# Side-chain edits in a nanobody against an OmpR family regulator

The target is a DNA-binding response regulator of the OmpR family from Alphaproteobacteria, and the sequence used here may be a single domain of it.

Target sequence: MSAAALLLVVEDEPLILMELETALEDAGFQVLSAHDAKTAMRLYGERSADVRAVLTDIRLGNGPTGWDVARHARESVPTLPVVYVSGDSAGDWAVHGVPNSVMIPKPYAFAQIVTAVSTLMNAPDQLLTQPQN

Starting nanobody sequence: QGQLVESGGGLVQPGGSLRLSCADAGDLFSDSFMAWYRQAPGKERELVARIRVKGRIKYADFVKGRFTISRDNAKSTLYLQMNSLKPEDTAMYYCARVDSLIWGMPYWGQGTRVTVSA

The two are predicted to dock like this:
């Protein structure tokens, strides 16, 4: 029997973050939430041994982005599952996304989030570390 | 896709009360998460309260029991009852809607001004 998986969730829009936290907890996850990248990276540093996946919006107001959050998290856990959410085109994901991540365009259904997170968390480590060639 | 129209703002003395209303002209109100935000001059917009489709409510910590959010789905109207108002509550108050099927893109009203001063 395992504890509920802890997700780091980063979203600068307070209503959306609150709804993500509630919905993910209702779906059986534990949530560590942040409204900006600086806070997210600090919280990750405190809880990196426990965090099983990162869900982050790319644009997080002024300052560092979701790209920065994901790279920071991958410094200590190179295969950490990462799901990005973006209002922009997928082009930036191909250039800036960490390997073997998923990008979900806005607007999205909540089920897409759960599917992406669950799929990545259950993938074999070899697939998560393979180059995208 | 209707517009959100806030009303009920005004000038009030500290300790006073106001009731804000937000009318939704669209047809998605009953299936939406609704919220009140506020923005004081020179400050970032902040969440005040939100209410889910089935009535589950959360308040920002600064509310401390002074405000009550509610919704009337038959009238497609969101309310914020504001009691024990403080000068720090002076702000433009905005209604926001997030459809339960279309996340990540809130729809905003134009706001109603609340001024709390002696």

The site on the target combines a helical stretch from Pro14 to Asp26, the loop residue Glu13 just before it, and a second segment from Lys106 to Phe110. It mixes acidic side chains with hydrophobic ones.

All structures and binding effects described here are computed, and none is an experimental measurement. Each variant is built on and compared with the parent sequence, meaning the best design so far.

## Ile102Arg

In the binder's CDR3 loop, Ile102 rests against target Pro107. Given Ile102Arg, the model would expect improved binding, and the variant becomes the parent sequence.

Arginine keeps the proline contact, while binder Leu47 loses touch with target Pro14. No new salt bridge appears, and the contacts do not explain the gain.

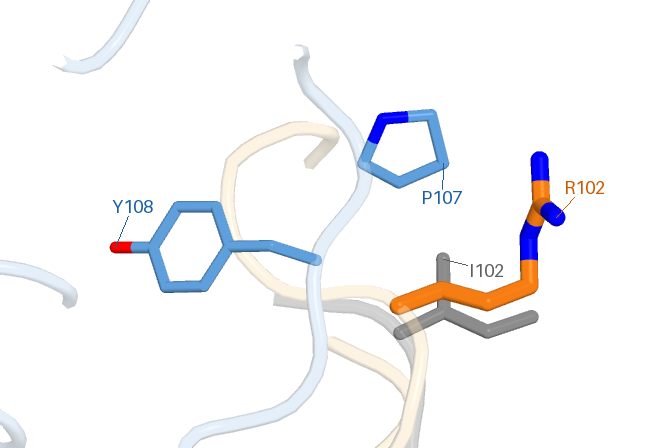
Ile102Arg beside target Pro107 and Tyr108, with the old side chain gray, the new one orange and target residues blue. Only one of the repeated predictions is pictured each time, with dashes for its possible hydrogen bonds; only those that persist from model to model count as bonds in the text.

## Ala35Leu and Arg56Ser

Binder Ala35, in CDR1, touches target Leu15, and Arg56, in CDR2, forms a salt bridge with target Asp26. The variant with leucine and serine here probably binds far less strongly, so it is set aside.

No reliable bound structure emerges. Leucine may crowd a space suited to a methyl group, and serine cannot form a salt bridge, but the effects are not separated.

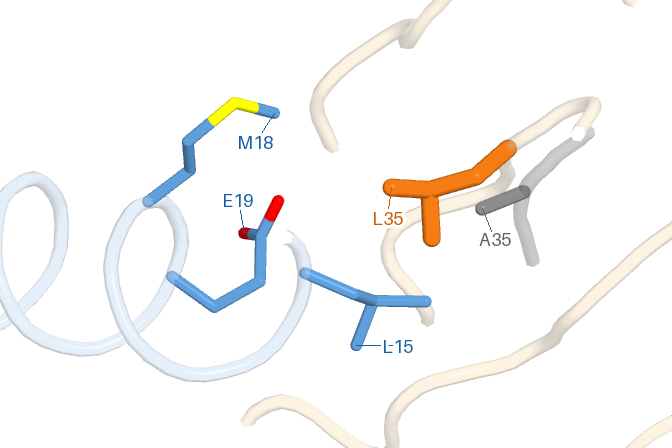
Ala35Leu with target Leu15, Met18 and Glu19.

## Phe33Lys and Arg50Asn

Binder Phe33, in CDR1, lies against target Glu19. Arg50, in CDR2, pairs with that glutamate, touches target Leu15 and Met18, and hydrogen-bonds to target Thr22. The Phe33Lys and Arg50Asn variant is predicted to lose much of its affinity, and neither edit is kept.

Its placement on the target is uncertain. Removing an aromatic surface and a salt bridge together plausibly leaves Glu19 poorly matched.

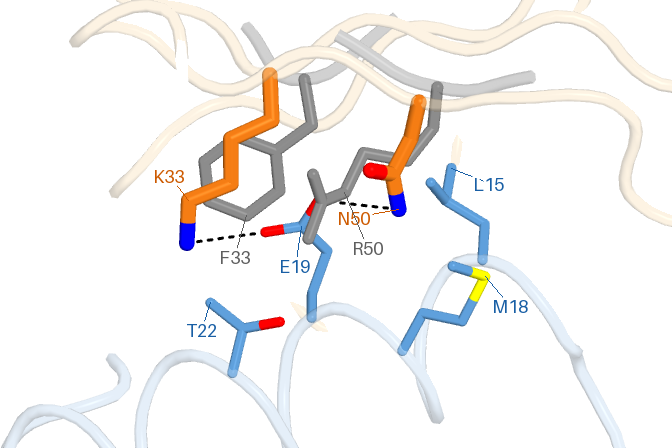
Phe33Lys and Arg50Asn with target Leu15, Met18, Glu19 and Thr22.

## Arg56Lys and Lys58Arg

These edits exchange two basic CDR2 residues: Arg56, the partner of target Asp26, and Lys58, which touches target Met18. With the parent sequence as the baseline, the pair leaves predicted affinity about level, and the parent sequence stays.

Arg58 still touches Met18, while Lys56 makes no lasting contact. The Asp26 salt bridge therefore seems to matter little, unless Arg58 offsets its loss.

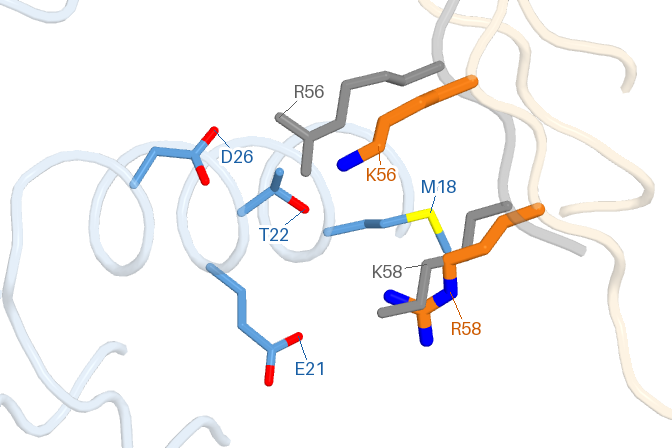
Arg56Lys and Lys58Arg with target Met18, Glu21, Thr22 and Asp26.

## Arg52Thr and Trp103Gly

Binder Arg52, in CDR2, forms salt bridges with target Glu19 and Asp26 and touches Thr22. Trp103, in CDR3, sits among target Glu19, Leu20, Tyr108 and Phe110, sharing a backbone hydrogen bond with Tyr108. The binder bearing Arg52Thr and Trp103Gly is expected to stick far worse than the parent sequence, and is dropped.

The model cannot place it with confidence. Losing either the charge or the large indole ring could be responsible.

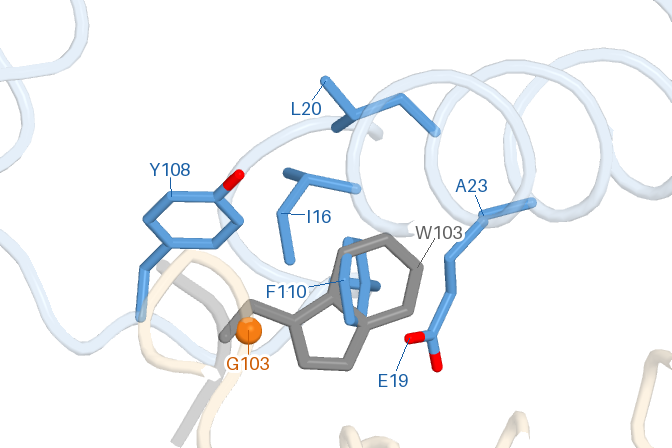
Trp103Gly with target Ile16, Glu19, Leu20, Ala23, Tyr108 and Phe110.

## Pro106Asn

Binder Pro106, in CDR3, contacts target Glu13. With Pro106Asn, the modelled binder holds the target less firmly, so the edit is not carried forward.

There is no dependable structure to inspect. One possibility is that the polar amide gives up water here without finding a hydrogen-bond partner.

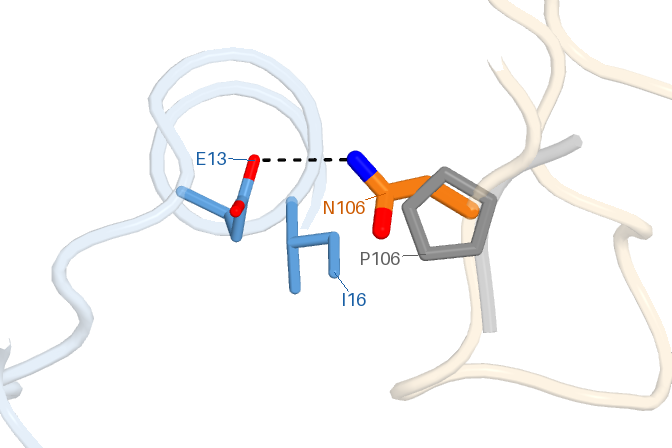
Pro106Asn with target Glu13 and Ile16.

## Arg56Gly and Gly104Met

Arg56Gly removes the binder side chain that reaches target Asp26. Gly104Met adds one in CDR3, where glycine only grazes target Ile16, Lys106 and Tyr108. Given both edits, the model would expect diminished binding, and neither is retained.

The bound arrangement is unresolved. Since the Arg56 salt bridge seemed dispensable earlier, methionine's bulk is the likelier cause, although a new glycine could also loosen CDR2.

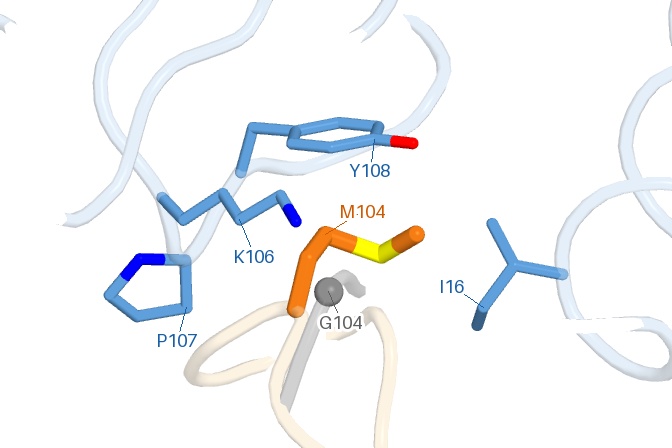
Gly104Met, laid onto the earlier design's pose, with target Ile16, Lys106, Pro107 and Tyr108.

## Arg52Lys

This edit keeps a positive charge where binder Arg52 meets target Glu19, Thr22 and Asp26. The Arg52Lys variant probably binds far less strongly, so arginine stays.

No trustworthy complex is predicted, but charge alone appears insufficient. Arginine's longer reach and flat guanidinium group may provide a hydrogen-bond geometry that lysine cannot copy.

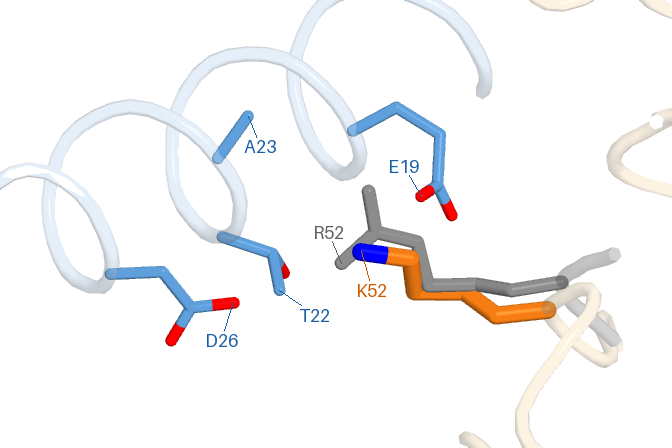
Arg52Lys with target Glu19, Thr22, Ala23 and Asp26.

## Asp99Asn and Arg102Ile

In CDR3, Asp99Asn neutralizes a residue with no stable target contact, and Arg102Ile restores the original side chain against target Pro107. The variant is predicted to gain affinity and becomes the parent sequence.

Ile102 touches Pro107, and Asn99 still has no steady partner on the target. Binder Leu47 regains target Pro14, while binder Met105 leaves Pro107. This variant differs from the start only by Asp99Asn, which therefore accounts for its advantage over the start. Removing a negative charge may ease the approach to an acidic site, though direct contacts do not show this.

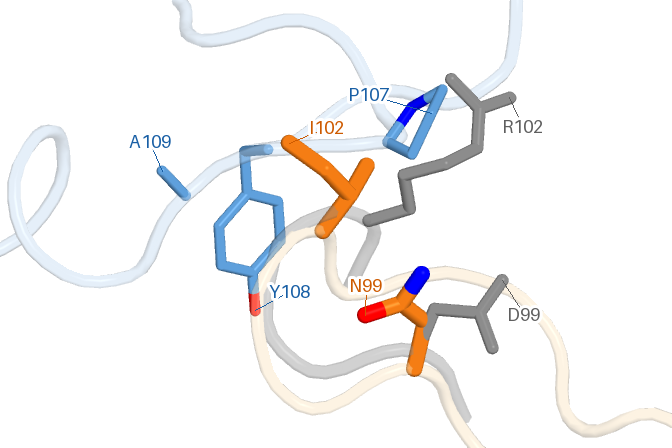
Asp99Asn and Arg102Ile with target Pro107, Tyr108 and Ala109.

## Arg50Tyr and Arg56Thr

Binder Arg50 pairs with target Glu19 amid Leu15, Met18 and Thr22, while Arg56 pairs with target Asp26. Relative to the parent sequence, Arg50Tyr with Arg56Thr lowers computed affinity, and both are discarded.

Tyr50 preserves the packing and hydrogen-bonds to Glu19, Thr22 and the Met18 backbone, while Thr56 makes no persistent contact. Neutral hydrogen bonds apparently do not make up for two lost positive charges.

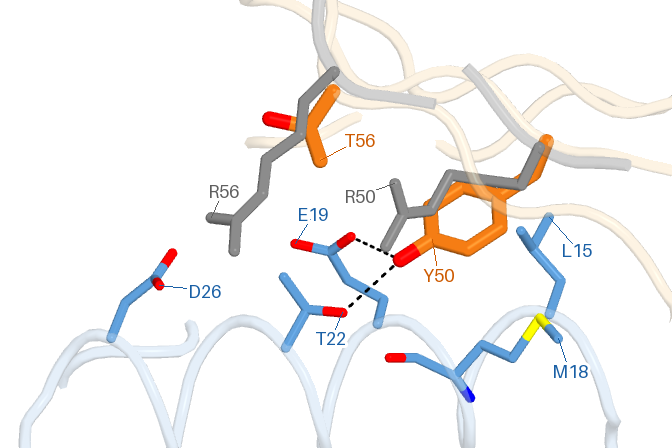
Arg50Tyr and Arg56Thr with target Leu15, Met18, Glu19, Thr22 and Asp26.

## Gly104Leu

Binder Gly104 now lightly brushes target Ile16 and Pro107. The binder bearing Gly104Leu is expected to stick far worse than the parent sequence, so glycine remains.

As with methionine here, the model finds no convincing fit. The loop may need to pass close to the target, or to adopt backbone angles that favor glycine. Sparse contacts need not mean spare room.

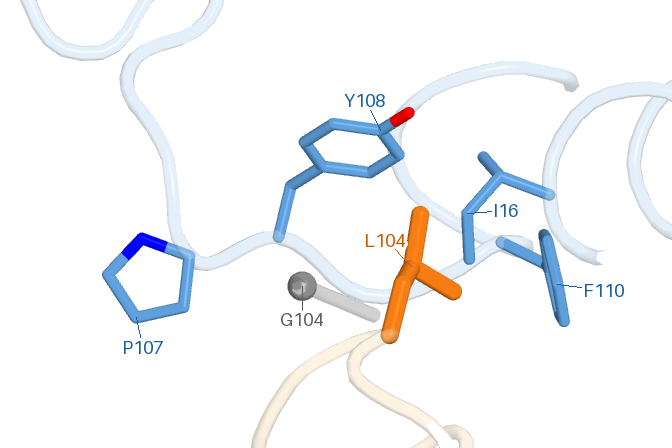
Gly104Leu with target Ile16, Pro107, Tyr108 and Phe110.

## Pro106Ala

This edit replaces the ring of binder Pro106, which leans on target Glu13, with a methyl group. With Pro106Ala, the binder is predicted to hold the target far more firmly, and this becomes the parent sequence.

Ala106 touches both Glu13 and Ile16 of the target. Binder Gly104 gains a backbone hydrogen bond to target Lys106, and binder Trp108, in the framework, hydrogen-bonds to Glu13 and meets target Pro14. In exchange, binder Tyr37 loses its hydrogen bond to Glu13, and binder Leu47 and Arg50 leave target Pro14 and Leu15, respectively.

Removing proline's constraint may let CDR3 settle closer. Asparagine also removes the ring but fares poorly, so a small nonpolar replacement seems to matter too.

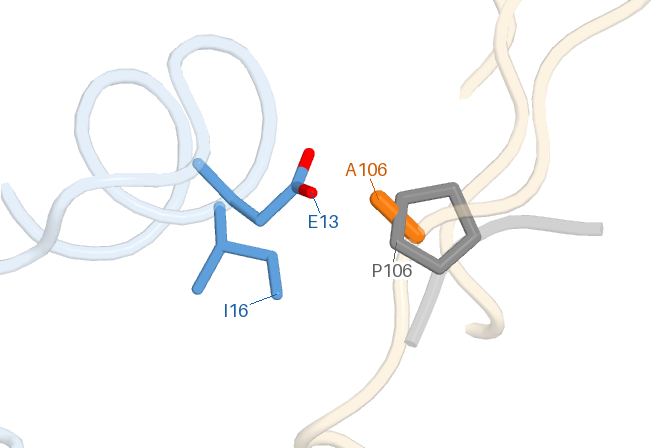
Pro106Ala with target Glu13 and Ile16.

## Arg52Thr and Trp103Arg

Binder Arg52 now engages target Glu19 and Thr22, and Trp103 lies among target Glu19, Leu20, Tyr108 and Phe110. Given Arg52Thr and Trp103Arg, the model would expect greatly diminished binding, so the parent sequence stands.

Thr52 only skims Thr22. Arg103 keeps most of tryptophan's contacts, including the backbone bond, and forms a salt bridge with Glu19, but misses Leu20. Binder Phe33 gains target Leu15, Met18 and Thr22, while Ala35 loses Leu15, and Tyr37 loses target Pro14 and its bond to the Leu15 backbone. The interface appears to shift, and the new salt bridge does not seem to repay the combined losses.

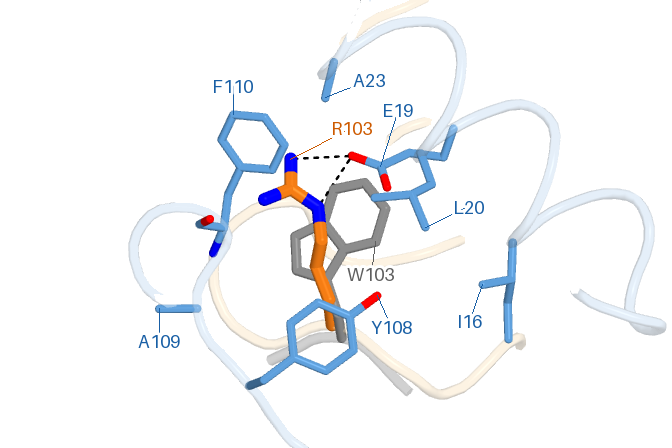
Trp103Arg with target Ile16, Glu19, Leu20, Ala23, Tyr108, Ala109 and Phe110.

## Phe33Tyr and Ala96Tyr

Binder Phe33 contacts target Glu19, and Ala96, in CDR3, just reaches target Leu15. The variant with tyrosine at both positions probably binds far less strongly, and is not kept.

Its bound geometry is uncertain. A large ring at position 96 may crowd Leu15, although the added hydroxyl at position 33 could also contribute.

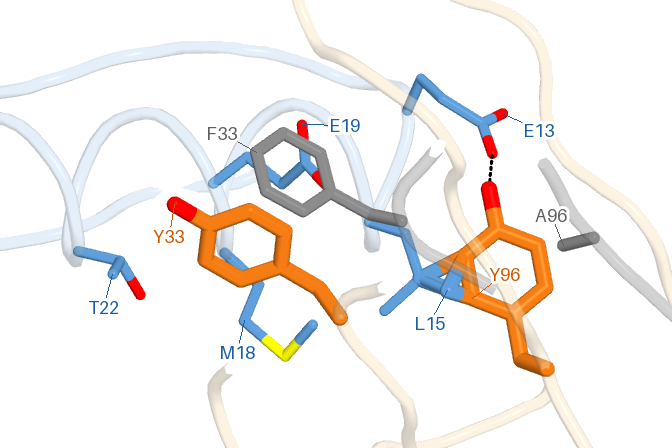
Phe33Tyr and Ala96Tyr with target Glu13, Leu15, Met18, Glu19 and Thr22.

## Ala35Trp

Here the largest side chain replaces binder Ala35, next to target Leu15. The Ala35Trp variant is predicted to lose a great deal of affinity, and alanine stays.

Trp35 reaches target Leu15, Met18 and Glu19, and binder Ala96, Ala106 and Trp108 also meet Leu15. However, binder Tyr37 loses target Pro14 and its bond to the Leu15 backbone, and Arg50 no longer packs against Glu19. Bulk probably displaces the target helix, consistent with the earlier leucine variant. Additional contacts can accompany a poorer fit.

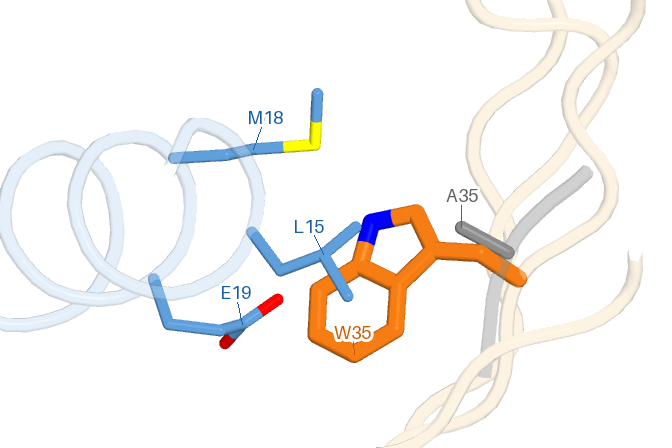
Ala35Trp with target Leu15, Met18 and Glu19.

## The final design and what the target wants

The best design overall carries Asp99Asn and Pro106Ala. It is predicted to bind far better than the start, with a confidently modelled interface.

Final sequence: QGQLVESGGGLVQPGGSLRLSCADAGDLFSDSFMAWYRQAPGKERELVARIRVKGRIKYADFVKGRFTISRDNAKSTLYLQMNSLKPEDTAMYYCARVNSLIWGMAYWGQGTRVTVSA

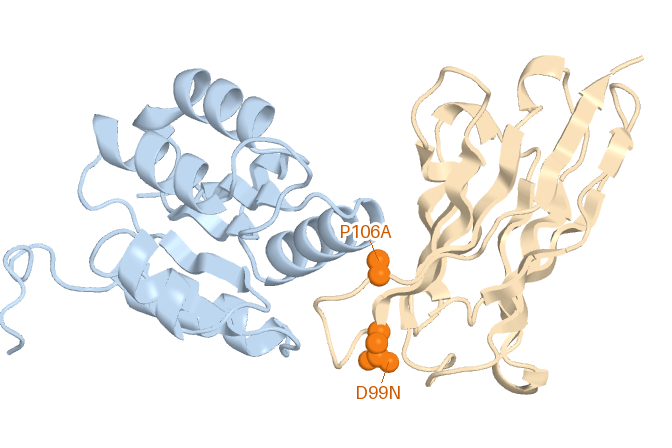
The whole final complex, with the target pale blue, the binder pale orange, and the Asp99Asn and Pro106Ala side chains as orange spheres.

The predictions favor a binder that surrounds target Glu19 with Phe33, Arg50 and Arg52, and sets Trp103 against target Leu20, Tyr108 and Phe110. The evidence is most direct for arginine at position 52, since the others change only in paired edits. Around target Pro14 and Leu15, they favor small residues at binder position 35 and probably 96, with Tyr37 bonded to the helix backbone. In CDR3 they favor neutral asparagine at 99, glycine at 104 and alanine at 106, while CDR2 positions 56 and 58 tolerate an exchange of basic residues.

The changes to avoid, by these predictions, are bulk at binder positions 35, 104 and probably 96, asparagine at 106, and replacement of the arginines facing Glu19, even by lysine at position 52.